Scientist: A tyrosine with a cysteine close by on either side stands out in this loop-rich site. The target is a DUF2703 domain-containing protein from a Hydrogenedentes bacterium, and the binder is an 86-residue miniprotein.

Target: MQIRLLIFKGCPSGPKAEQVLKEVLEEEGIKDPIEIIDVPDMETAIREHFLGSPTIQINGRDIEESRQHDAPCYGCRIYRTPEGDSGVPPKELIRSAIRKASDGNN

Starting binder: GEKKFEVTTKDGEKVIFTVSRDKVEILKNSGDEVKIYKSRDQYTLMFLDKDDETTMVIAIFEEKDDSFDVYAFDKDPNSLKVKKLN

Folding the sequences together gives this model.
């Protein structure tokens, strides 16, 4: 599967998001590499469908299904959960997206 | 209306800014260069040292009730204290 982590340079949450993503991939037995993409401007954000830093895409789809058709955004991304707001995507959001991609729509 | 916020850095320095629907204005800064980005209902303030390395980011989200949610992070990243002044 194609795994992309999109960040802007200097994003404080970028390194932590990479760590969390690696942990989930290991837990799910996924060996595919993470492609880390720097997003330097709004033009790149539009081209790559960047929804703020960090953005994670599995096979070209954002891990947050409800935002899949949101307009591109060059800025920070906040993941809002019942437990609180974070600049880092929660593991379960990543895991759900990985499992959907692995199941092949079964 | 216009809302005013204070962010306290890890070193105790204060950054003060105002925000409204249409603009952000930095009132006090610790000397870093600031790049301001607006995208949809968000402002992003990137603070850069002399080497163009990010020292802090402030993310400002406009809410429906004319309020703003403000998040600030240093480079580690640690959440920084944000205080609403008005």

Colleague: Every structure and binding effect here is inferred by computation, not observed. Each mutant of the binder is compared with the parent sequence, the best design up to that point.

Scientist: Take F73R. The binder's Phe73, on strand 7, rests against the target's Pro12 and Ile78.

Colleague: That mutant is predicted to bind much more weakly, so the parent stays. No reliable bound arrangement emerges. Proline and isoleucine offer a nonpolar surface, which probably suits a charged arginine poorly.

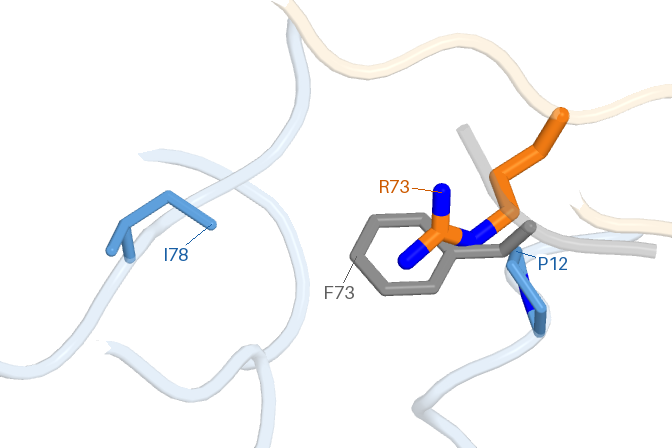
F73R beside the target's Pro12 and Ile78, with the old side chain gray, the new one orange and target residues blue. In every panel, a dashed line is a polar contact in that particular model; the text counts only contacts that most of the models share.

Scientist: What about M46A+D69R? Met46 touches the target's Phe8, and Asp69 forms a salt bridge with its Arg80.

Colleague: Predicted binding is about the same, and neither swap is kept. Ala46 has no consistent partner, and Arg69 puts a positive charge near Arg80. The binder's Val57 picks up Phe8, which may compensate, but neither original contact looks essential.

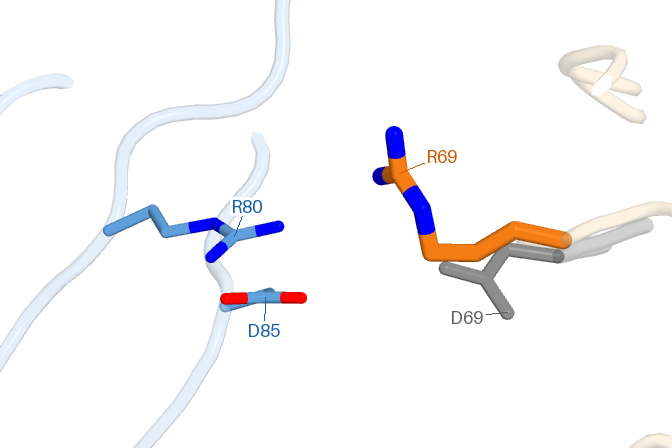
D69R with the target's Arg80 and Asp85.

Scientist: And F61M, where the strand 6 phenylalanine leans on the target's Ile78?

Colleague: It makes little predicted difference, so Phe61 stays. Methionine reaches Ile78 too, suggesting that a nonpolar side chain serves here without needing a ring.

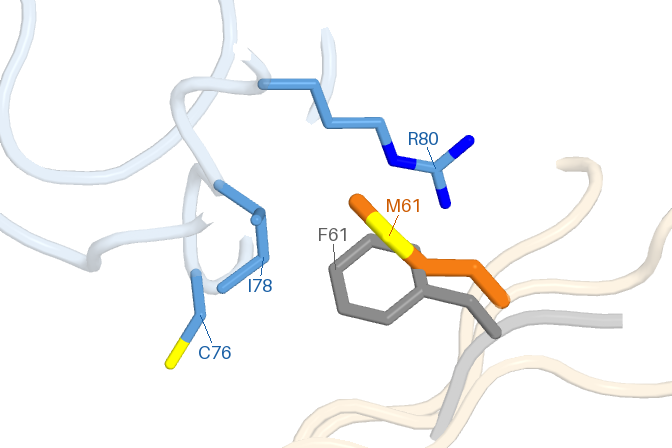
F61M with the target's Cys76, Ile78 and Arg80.

Scientist: D74N removes a charge from the binder's Asp74, which only grazes the target's Pro12.

Colleague: The mutant is predicted to bind about as tightly as the parent and is set aside. Asparagine is just as marginal a neighbor of Pro12, so the charge probably matters little.

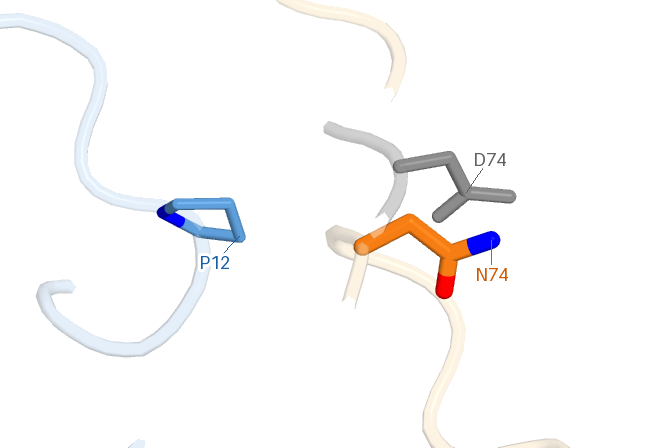
D74N near the target's Pro12.

Scientist: How does S39D+M46F fare? Ser39, on strand 4, touches the target's Cys73 and hydrogen-bonds to its Tyr74 backbone, while Met46 meets Phe8.

Colleague: It is predicted to bind more weakly and is dropped. Phe46 still meets Phe8 and Asp39 still touches Cys73, but the backbone hydrogen bond is gone. That loss is a plausible cause, although the two swaps can't be separated.

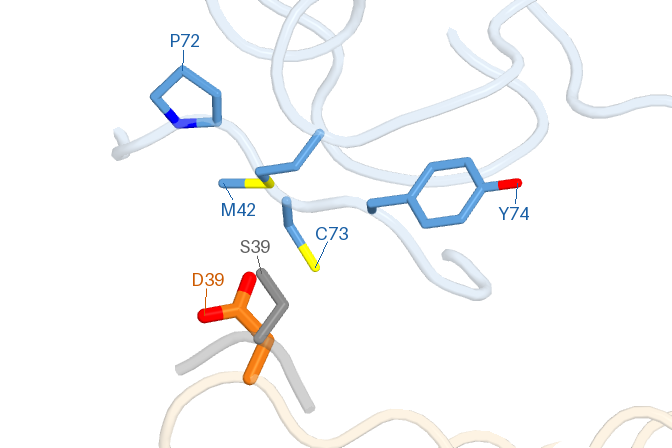
S39D with the target's Met42, Pro72, Cys73 and Tyr74.

Scientist: Then S39K alone, replacing that same serine against Cys73 and Tyr74?

Colleague: Much weaker binding is predicted, with no convincing complex, and Ser39 stays. A small hydroxyl can bond to the target's backbone at close range, whereas a long, charged lysine probably doesn't fit.

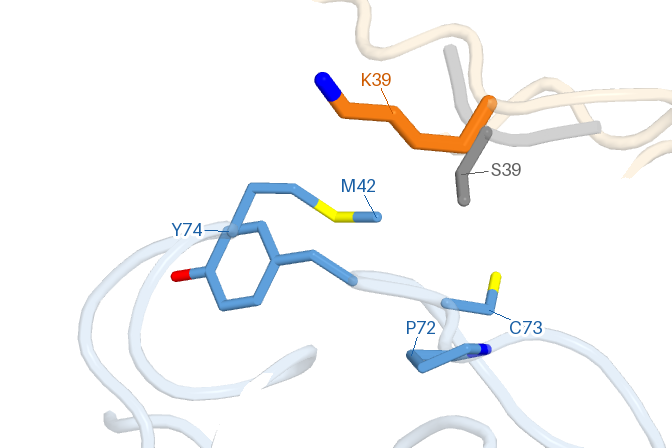
S39K with the target's Met42, Pro72, Cys73 and Tyr74.

Scientist: Consider R40G+Y71D. The binder's Arg40 lies near a like charge, the target's Arg67. Its Tyr71 contacts Ile78 and Asp85, hydrogen-bonding to the latter.

Colleague: This pair is predicted to bind far more weakly and is discarded. Its placement on the target is uncertain. Asp71 would lose the ring against Ile78 and bring negative charge toward Asp85, though glycine could also loosen the binder's loop.

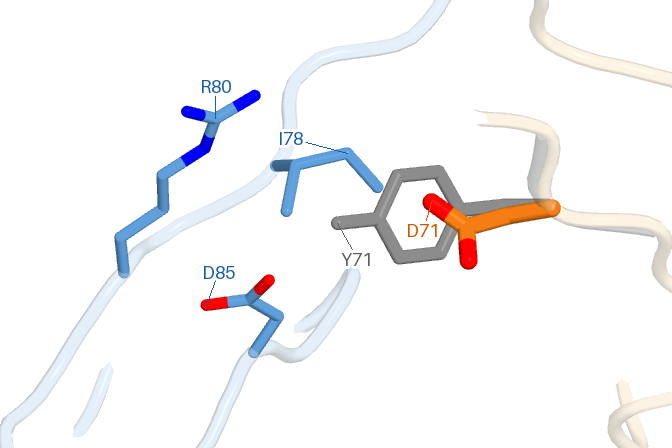
Y71D, overlaid on the earlier design's pose, with the target's Ile78, Arg80 and Asp85.

Scientist: What if that tyrosine, with its hold on Ile78 and Asp85, changes through Y71H?

Colleague: Predicted binding hardly moves, and the parent stands. Histidine keeps both neighbors without the hydrogen bond, so a smaller polar ring seems adequate.

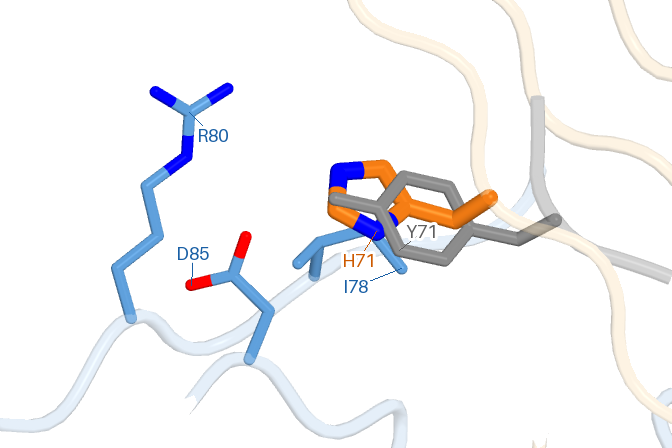
Y71H with the target's Ile78, Arg80 and Asp85.

Scientist: Q42E alters a strand 5 glutamine that hydrogen-bonds to the backbone of the target's Cys76.

Colleague: The mutant is predicted to bind much more weakly, so Gln42 remains. There is no dependable structure to inspect. Glutamate has nearly the same shape, but it is charged and lacks the amide's hydrogen-bond donor, which the target's backbone may require.

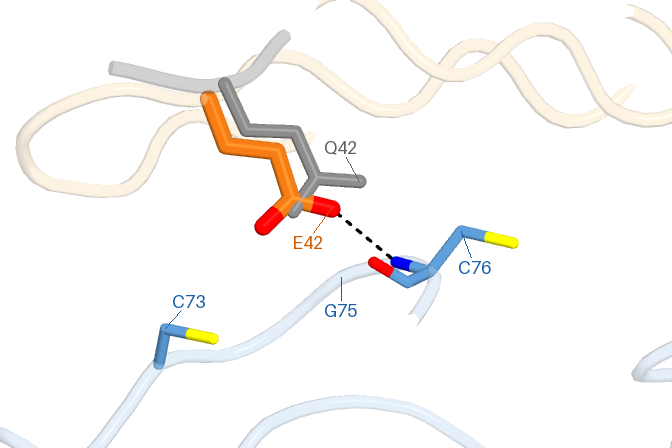
Q42E with the target's Cys73, Gly75 and Cys76.

Scientist: And S39F+T44S? Ser39 holds the target's Cys73 and Tyr74, and Thr44 lies against its Gly75.

Colleague: Predicted binding falls steeply, and the pair is left behind. The complex is poorly defined. Phenylalanine probably crowds the serine's spot, in keeping with the lysine result, but threonine's lost methyl could contribute.

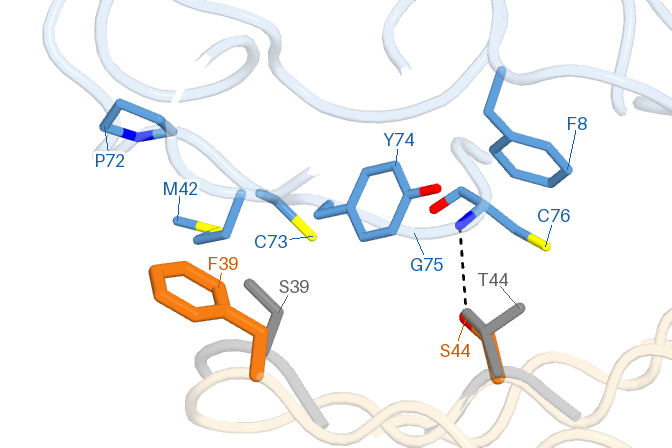
S39F+T44S with the target's Phe8, Met42 and Pro72 through Cys76.

Scientist: T44E+T54E replaces threonines that sit against the target's Gly75 and Gly10, respectively.

Colleague: That mutant is predicted to bind far more weakly, and both threonines stay. It finds no trustworthy position on the target. Glycines let a partner come right up to the backbone, likely leaving little room or water for glutamate. Either swap could be responsible.

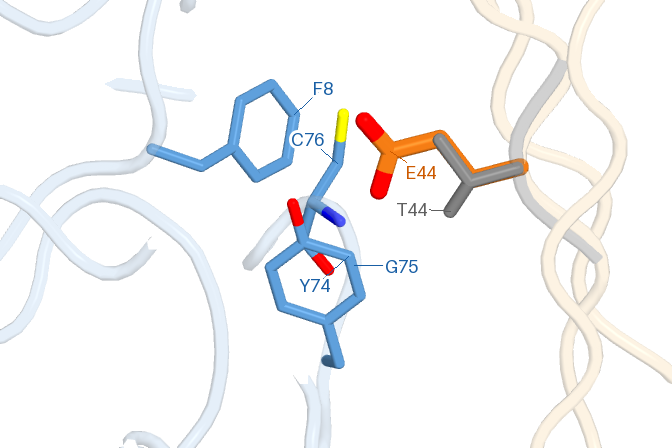
T44E, overlaid on the earlier design's pose, with the target's Phe8, Tyr74, Gly75 and Cys76.

Scientist: What of A59L+E63D, both on strand 6? Ala59 just brushes the target's Cys76, and Glu63 forms a salt bridge with its Arg80.

Colleague: It is predicted to bind more tightly and becomes the parent sequence. Leu59 reaches Cys76 and Ile78, while Asp63 makes no lasting contact. Leucine plausibly fills space that alanine left empty, though neither swap appears alone.

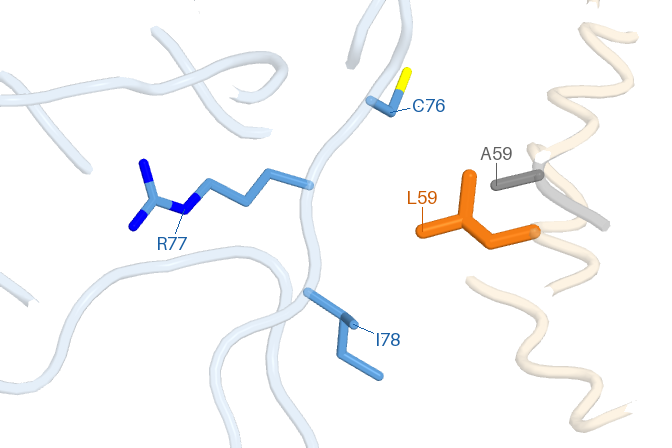
A59L with the target's Cys76, Arg77 and Ile78.

Scientist: On that parent, how about Y71H+F73M? Tyr71 now touches the target's Ile78 and Asp85, and Phe73 touches Ile78.

Colleague: Tighter binding is predicted, so both swaps carry forward. His71 keeps those neighbors and hydrogen-bonds to Asp85, while Met73 meets Pro12 and Gly87. Flexible, nonpolar methionine may follow this surface better than a rigid ring. Y71H alone was neutral, but in a different parent, so the credit remains uncertain.

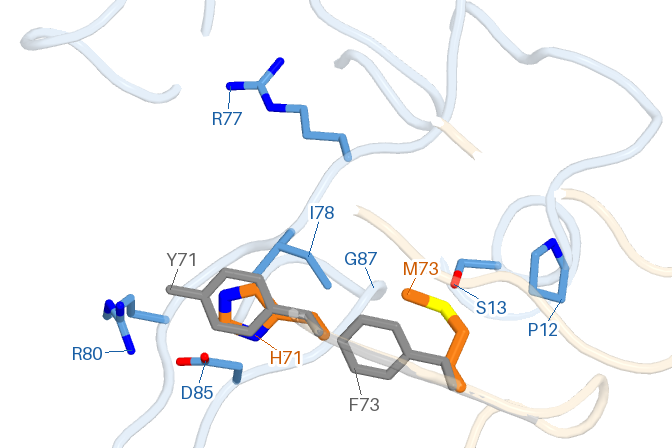
Y71H+F73M with the target's Pro12, Ser13, Arg77, Ile78, Arg80, Asp85 and Gly87.

Scientist: V57A shortens the binder's Val57, which nestles against the target's Pro12 and Cys76.

Colleague: The mutant is predicted to bind much more weakly, and valine is retained. No credible complex forms. Valine's branches span two separate stretches of the target chain, and removing them probably leaves a cavity.

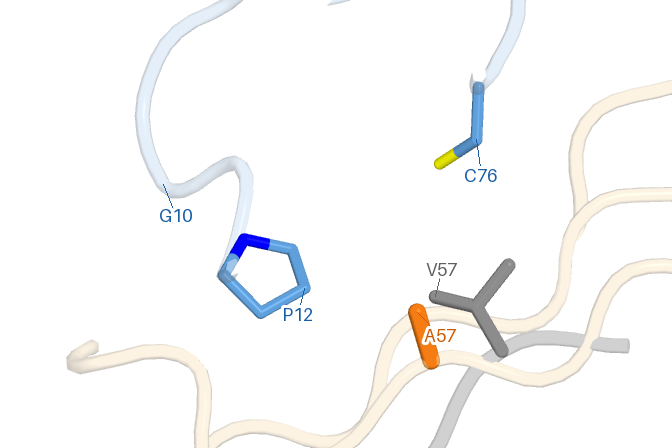
V57A with the target's Gly10, Pro12 and Cys76.

Scientist: And Q42D+L59V? Gln42 touches the target's Cys73 and bonds to its Cys76 backbone, while Leu59 lies along Cys76, Arg77 and Ile78.

Colleague: Binding is predicted to be far weaker, so the parent is unchanged. The binding geometry is unresolved. Aspartate, like glutamate, trades the amide for a charge, and valine has less reach than leucine. Either or both could explain the drop.

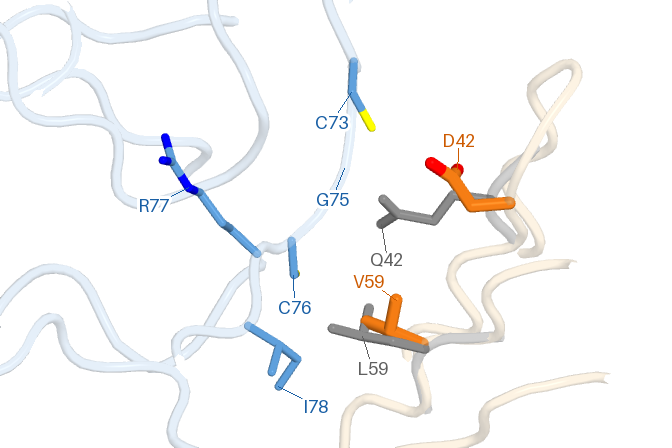
Q42D+L59V, overlaid on the earlier design's pose, with the target's Cys73 and Gly75 through Ile78.

Scientist: K75A trims a binder loop lysine that makes only glancing contact with the target's Pro12.

Colleague: It is predicted to bind more tightly and is adopted. Alanine remains at the fringe of Pro12. Elsewhere, the binder's Thr44 gains contact with Gly75, while Ser39 loses some contact with Tyr74 and Arg40 leaves Ala71. These shifts don't clearly explain the gain.

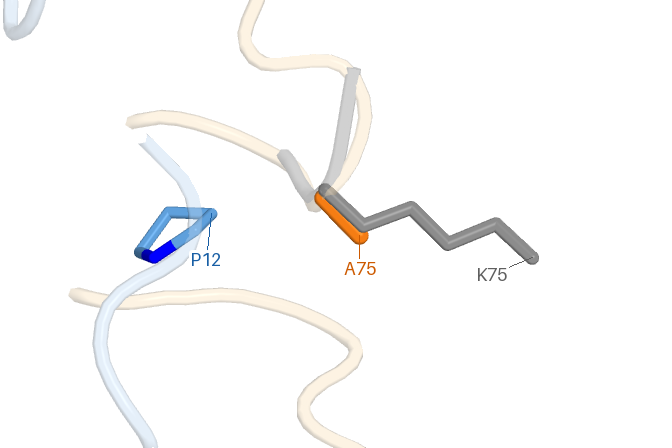
K75A near the target's Pro12.

Scientist: Which design comes out best overall?

Colleague: That one, A59L+E63D+Y71H+F73M+K75A. It is predicted to bind much more tightly than the starting binder, with a confidently modelled interface.

Final binder: GEKKFEVTTKDGEKVIFTVSRDKVEILKNSGDEVKIYKSRDQYTLMFLDKDDETTMVILIFEDKDDSFDVHAMDADPNSLKVKKLN

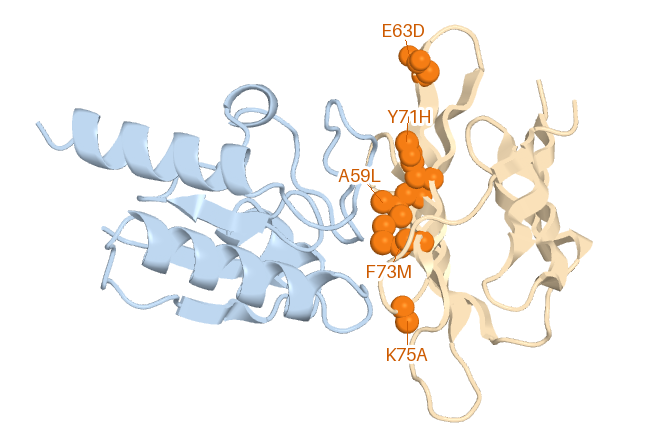
The whole final complex, with the target pale blue, the binder pale orange and side chains that differ from the start as orange spheres.

Scientist: So what does this target want from a binder?

Colleague: The predictions favor compact or neutral polar side chains along the target's loop from Cys73 to Cys76. The binder's Ser39, Gln42 and Thr44 all hydrogen-bond to that backbone in the final model. Beside them, the predictions favor a nonpolar patch over the target's Pro12, Cys76 and Ile78: valine at binder position 57, leucine at 59, phenylalanine or methionine at 61, and methionine at 73. Position 71 suits a ring that can hydrogen-bond to Asp85, and alanine is preferred to lysine at 75. Salt bridges to the target's Arg80 appear less important.

The predictions argue against charge at binder positions 39, 42 and 73, bulk at 39, and shrinking Val57. Acidic residues at 44, 54 and 71 and a shorter side chain at 59 are also suspect, though that evidence comes only from paired swaps.